# A nanobody against a Cuniculiplasma Rieske domain

This site poses a mixed chemical problem. Its loops and strands place leucine, phenylalanine and proline beside histidines and charges of both signs, so a binder has to cover nonpolar surface without stranding the polar groups nearby. The target is a Rieske domain-containing protein from Cuniculiplasma, possibly one domain of it, and the binder is a 116-residue nanobody. All structures and outcomes here are computed, and no experiment supports the rankings.

Target sequence: MISVHNDGFDSKDRKRVQLDGEDITILKQNGKYFAFESKCPHKGGPLFLCRTLSDDRIMCPSHHIIFNLNNGDVLENPIPKTMGDYANCSKLKTYEVKINGEELEIIV

Starting nanobody: QVQLQESGGGLVQAGGSLRLSCVASGRSISDDVMVWFRQAPGKERKFVAAIWDDITYYAESVKGRFTISRDNAKNTVHLQMNSLKPEDTAVYYCHSSDFERREGYWGKGTQVTVSS

Folding the sequences together gives this model.
């Protein structure tokens, strides 16, 4: 478990936690908190720079793969399947977030 | 179409500085996520720094030593690299990402070599 203050979000409502070998992005959206691995599961792209989309989705800036924030499922992968294994993208690792006073608890 | 051209690489002694530039043509990159990556021989391409609007991000290994900036008038992104170490040796690539168009473009890279 990692505990961080519920403050210090940037102007895009993100907070990046790089602690104890973890690299986690916390995203505040629509009154909810989401936590996910900061590196895209495809090829390690900077998912902490994602664009938020409606219905709890995010798009990675590297290859524009879209993930479900609630369960990490790959919803869209625009990489042509003709690229073989390079096009494969595993599920995004997400974490449960609990609010405890002025702290956020991330269940790793 | 966007074309990216990196420059400013070279050979430098440990402790030295270099300033990389990434000049874009084809359209304005002012709204893009602009990212520097680097790739050492035999290694995966790794994130170094990014700028998105007024917000900057850095890999932990370069925080305090590298500074990313953008000059929208010249359609250019810079990476100021100070206190260079041998482990900074890599080909540095500039990448632009346009979320609206779902387009990403890479430069051809510029070699940075830091000798001890």

Numbering runs sequentially along each chain and follows no antibody scheme. Initially, the nanobody's CDR2 loop lies against target D10 to K12 and F48 to C50, while CDR3 reaches target C50, R51, M59, P61, H64 and E76. CDR1 meets target L49, and the framework covers P46 and F48. Each mutant is made from, and compared with, the baseline, meaning the best design so far.

## The K12 loop and the charged contacts

The first mutant combines D53Y with D98S, and predicted binding is far weaker. In the baseline, nanobody D53 rests against target K12 and forms a salt bridge with it, while D98 only grazes target H64. Neutral tyrosine cannot keep that charge pair. The mutant has no reliable docked model, however, and either replacement could be responsible.

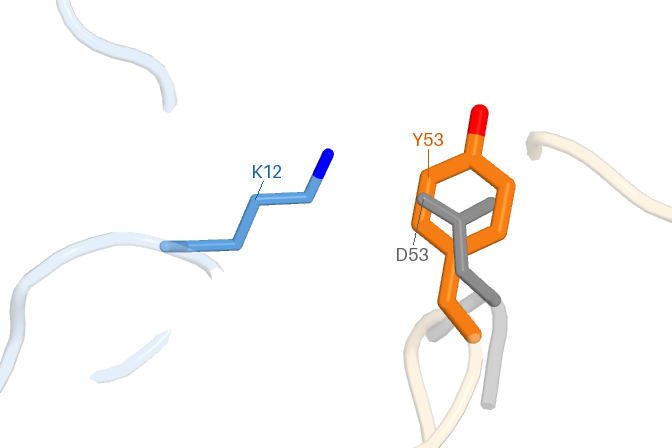
D53Y near target K12, with the old side chain in gray, the new one in orange and target residues in blue. The close-ups each come from a single predicted structure, whose polar contacts are dashed; some don't hold up in repeat predictions, and the text doesn't count them.

I55V is predicted to stabilize the complex and enters the baseline. The CDR2 isoleucine lies against target D10, S11 and K12, whereas valine, one carbon smaller, keeps only K12 in this model. Less contact thus accompanies a better result, perhaps because a compact group sits more easily beside this polar loop.

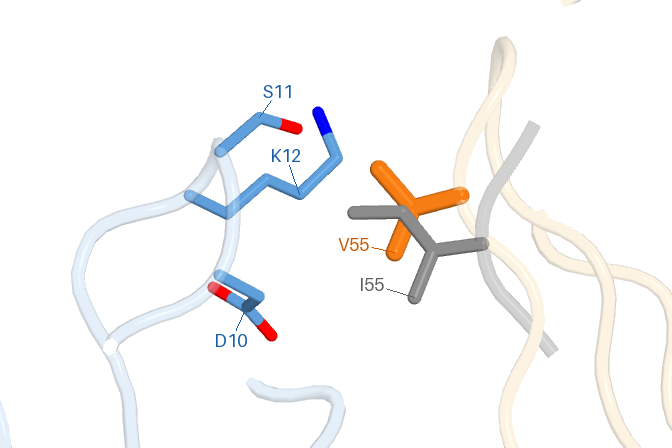
I55V beside target D10, S11 and K12.

With D54E and E100D together, the next mutant ranks higher, and both replacements are kept. Nanobody position 54 has no persistent target contact as either acid, and position 100 retains its salt bridge to target R51. The shorter aspartate may hold that bridge with less flexibility, but the contacts do not explain the gain or assign it to either replacement.

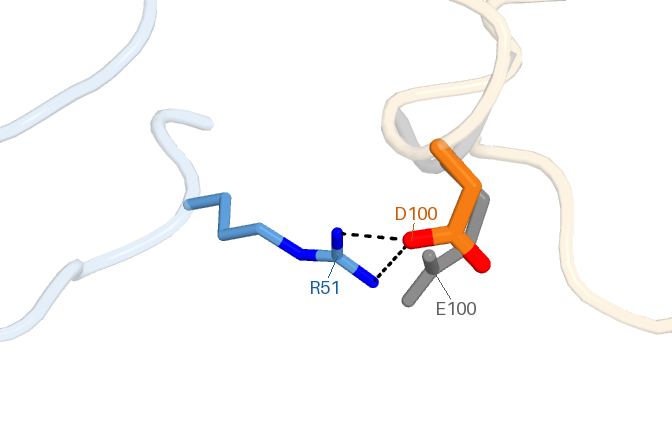
E100D beside target R51.

Pairing D53Y with V55G is predicted to weaken binding sharply, and no trustworthy pose emerges. Tyrosine again removes the charge that pairs with target K12, and glycine deletes a side chain that, in the current baseline, touches both D10 and K12. The two D53Y mutants together suggest that the acid matters, although neither isolates it.

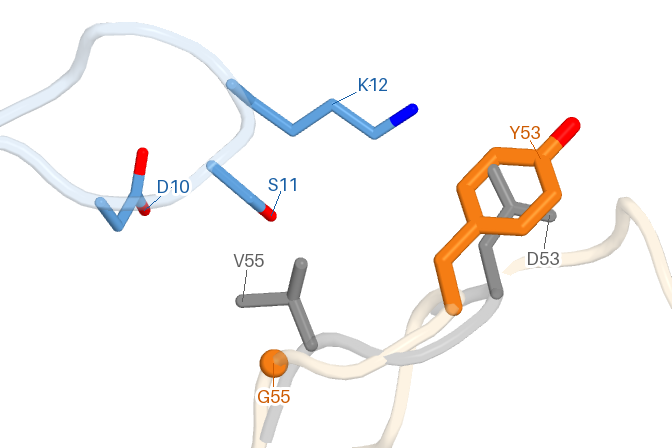
D53Y and V55G with target D10, S11 and K12.

## CDR3 and the surface around P61 and H64

The S97W and D100Q mutant ranks far lower. Nanobody S97 sits against target P61 and hydrogen-bonds to both its backbone and H64, a close polar fit that bulky tryptophan is unlikely to reproduce. Glutamine, meanwhile, lacks the charge for the salt bridge to target R51. The mutant cannot be placed with confidence, and the two effects remain entangled.

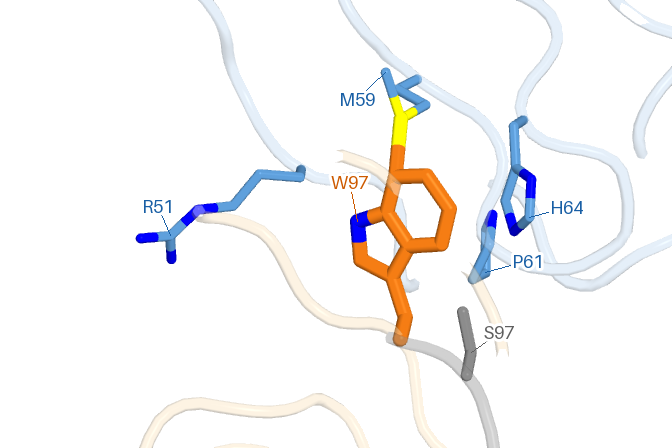
S97W among target R51, M59, P61 and H64.

G104I is predicted to destabilize the complex. Glycine scarcely reaches target H64, while isoleucine presses against H63 and H64. Elsewhere, nanobody V33 gains contact with target P61, F47 with P46, and Y57 with R16, but F37 loses P46, A50 loses L49, and R102 no longer packs against H64. The added bulk appears to shift the whole nanobody, trading established contacts for new ones.

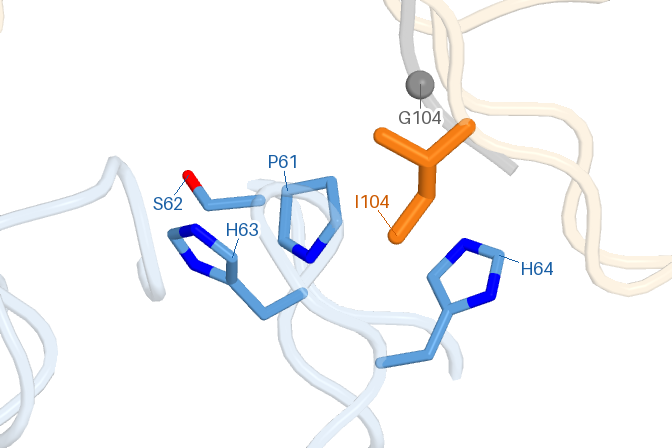
G104I beside target P61, S62, H63 and H64.

Predicted binding is much weaker when V33T accompanies F99T. Nanobody V33 covers target L49, and the F99 ring spans C50, R51, M59 and P61. Threonine brings a hydroxyl to each largely nonpolar contact and is far too small to replace the ring. No dependable pose shows which replacement costs more.

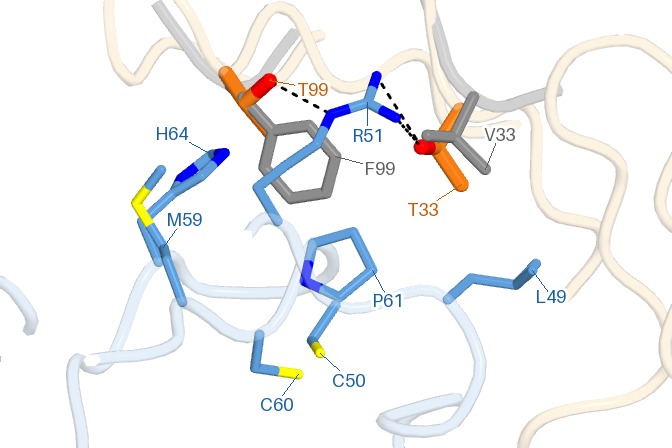
V33T and F99T with target L49, C50, R51, M59, C60, P61 and H64.

D98G on its own is predicted to weaken binding severely, leaving the pose uncertain. Nanobody D98 only brushes target H64, so lost contact hardly accounts for this. The residue lies between S97 and F99, and a flexible glycine may loosen the stretch of CDR3 that positions them.

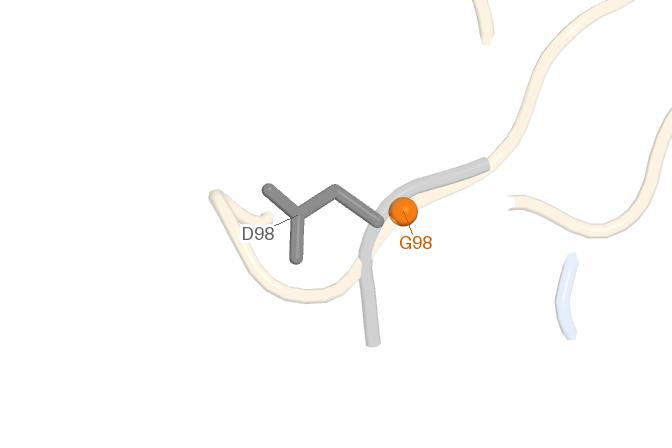
D98G, with no target residue close enough to be drawn.

## The surface from L49 to K12

The Y57L mutant ranks far below the baseline and has no credible docked model. Nanobody Y57 does two jobs, covering target F48 and L49 while hydrogen-bonding to D10. Leucine remains hydrophobic but has neither the flat ring nor the hydroxyl, which suggests that nonpolar character alone is insufficient here.

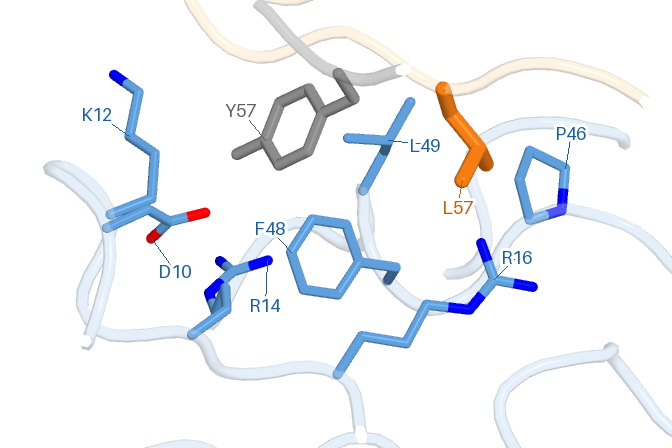
Y57L among target D10, K12, R14, R16, P46, F48 and L49.

For W52Y, predicted binding is far weaker. The nanobody's tryptophan stretches across target K12, L49 and C50, but tyrosine retains only K12. Nanobody F37 also loses target P46 and F99 loses C50, and neither a new salt bridge from nanobody D31 to target R51 nor contact between V33 and P61 compensates. The broad indole ring seems necessary to span the two target loops.

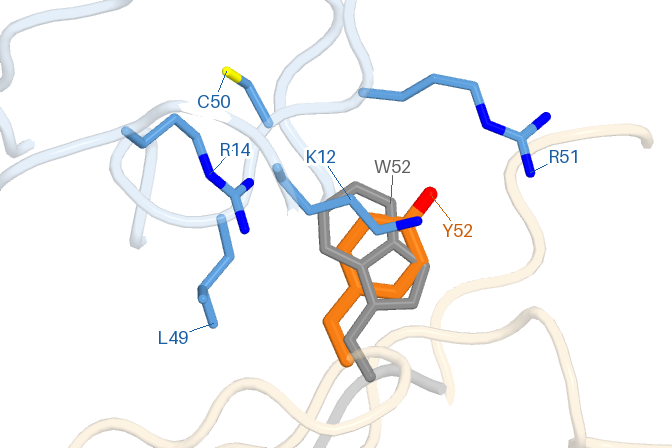
W52Y with target K12, R14, L49, C50 and R51.

V35L ranks lower. Valine at this CDR1 position only skims target L49, and leucine adds an equally marginal contact with P46, while nanobody V33 loses its packing against L49. The longer side chain probably disturbs its neighbor without burying useful surface itself.

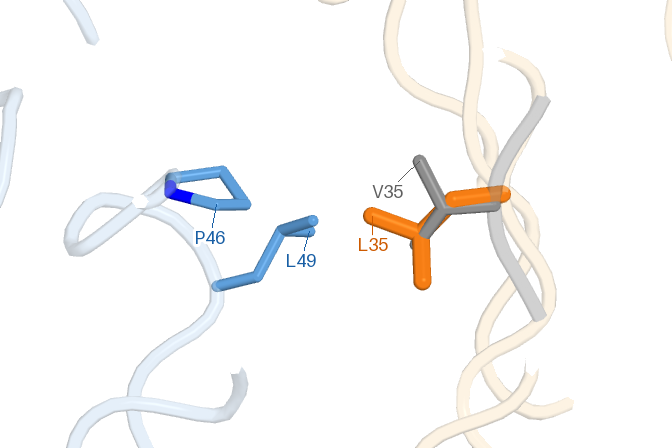
V35L near target P46 and L49.

V55I, which restores the original residue, is predicted to weaken binding. Valine touches target D10 and K12, whereas isoleucine touches S11 and K12. The contacts alone give no clear reason, but the preference for valine now holds both before and after the replacements at nanobody positions 54 and 100.

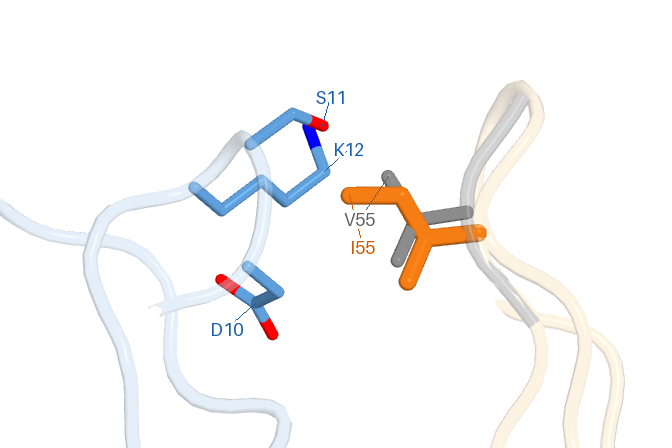
V55I beside target D10, S11 and K12.

A50V is predicted to destabilize the complex greatly. The methyl group of nanobody A50 rests directly on target L49, and a branched valine may leave that leucine too little room. Crowding remains an inference, since the mutant yields no reliable pose of its own.

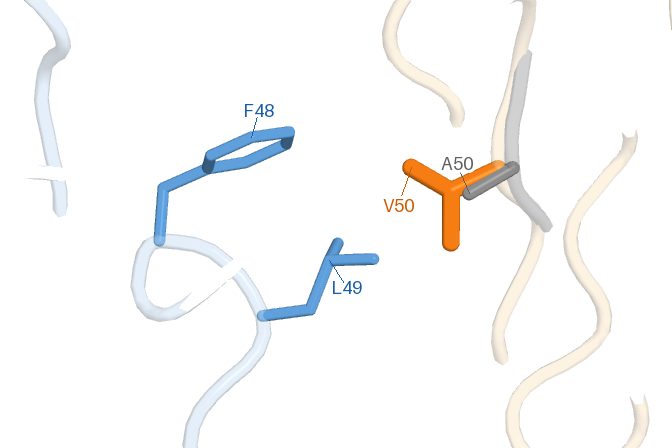
A50V near target F48 and L49, with the mutant superimposed on the earlier design's pose.

## CDR3 along M59 to H64

Combining F99L with G104F gives far weaker predicted binding and no well-defined complex. Leucine offers less flat surface than nanobody F99 presents to target C50, R51, M59 and P61. Phenylalanine adds bulk where glycine just reaches target H64, and where isoleucine has already ranked lower. Either replacement could explain the loss.

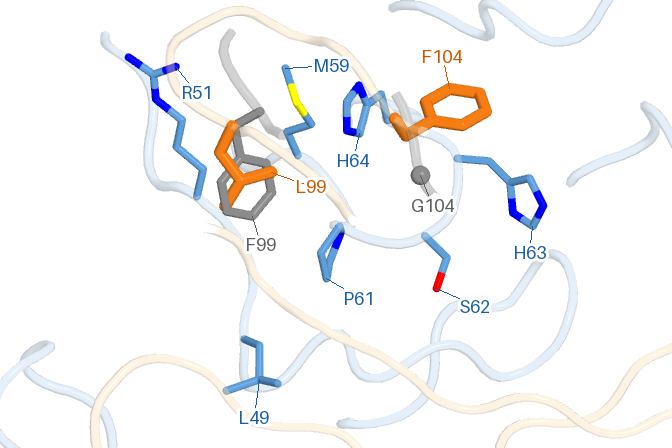
F99L and G104F with target L49, R51, M59, P61, S62, H63 and H64.

D98N is predicted to strengthen binding and joins the baseline. Asparagine grazes target H64 just as aspartate does, so no new contact explains the gain. It keeps nearly the same shape without the negative charge. Taken with D98G, this suggests that CDR3 benefits from a side chain here, perhaps for its own conformation, but does not need an acid.

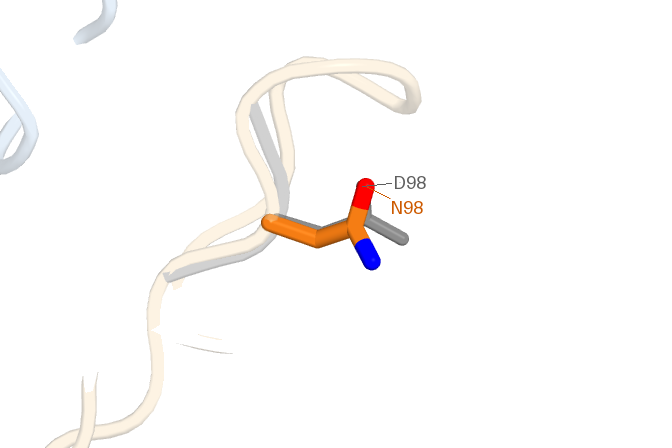
D98N, with no target residue near enough to appear.

The mutant carrying S97D and F99H ranks much lower, with no secure placement on the target. Aspartate at 97 replaces the hydroxyl that bonds to target H64 and the P61 backbone, and it may repel a backbone carbonyl. Histidine at 99 offers a smaller, more polar ring to target C50, R51, M59 and P61. Their contributions cannot be separated.

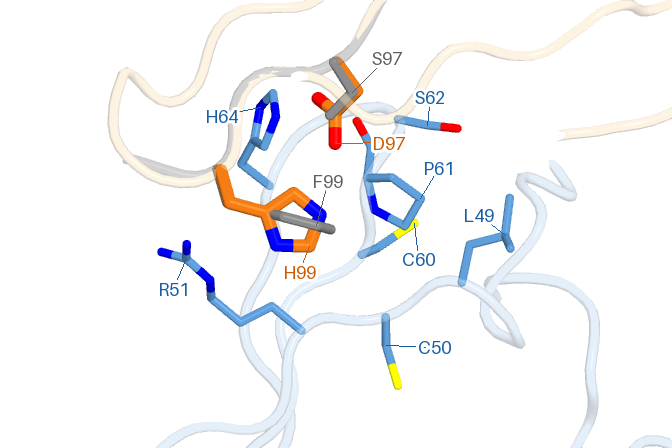
S97D and F99H among target L49, C50, R51, C60, P61, S62 and H64, with the mutant superimposed on the earlier design's pose.

## What the target asks of a binder

The best design carries D54E, I55V, D98N and E100D. It ranks far higher than the starting nanobody, and its interface is predicted with confidence.

Final nanobody: QVQLQESGGGLVQAGGSLRLSCVASGRSISDDVMVWFRQAPGKERKFVAAIWDEVTYYAESVKGRFTISRDNAKNTVHLQMNSLKPEDTAVYYCHSSNFDRREGYWGKGTQVTVSS

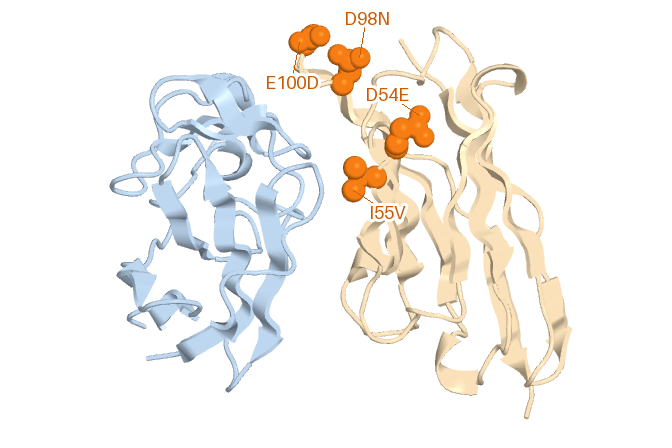
The final complex, with the target in pale blue, the nanobody in pale orange and the side chains that differ from the start as orange spheres.

The predictions favor a close nonpolar fit around target L49. Nanobody W52 supplies a broad ring reaching K12 and C50, Y57 covers F48 and L49 while hydrogen-bonding to D10, and A50 and V35 stay small. V33 completes this cover, with framework F37 and F47 on target P46 and F48. F99 extends the aromatic surface toward target M59 and P61, although it is only ever replaced alongside another residue.

Around this core, the favored design pairs nanobody D53 with target K12, D100 with R51, and R102 with E76, while the small S97 hydrogen-bonds to P61 and H64. These assignments rest on modelled contacts and, except for the untested R102, on double mutants. Single replacements support valine over isoleucine at 55, asparagine over aspartate or glycine at 98, and glycine over isoleucine at 104.

The predictions argue against shrinking the aromatic side chains, removing the paired charges, making CDR3 more flexible at 98, or adding bulk at 35, 50 and 104. On this surface they favor small adjustments at the rim that leave the central packing intact.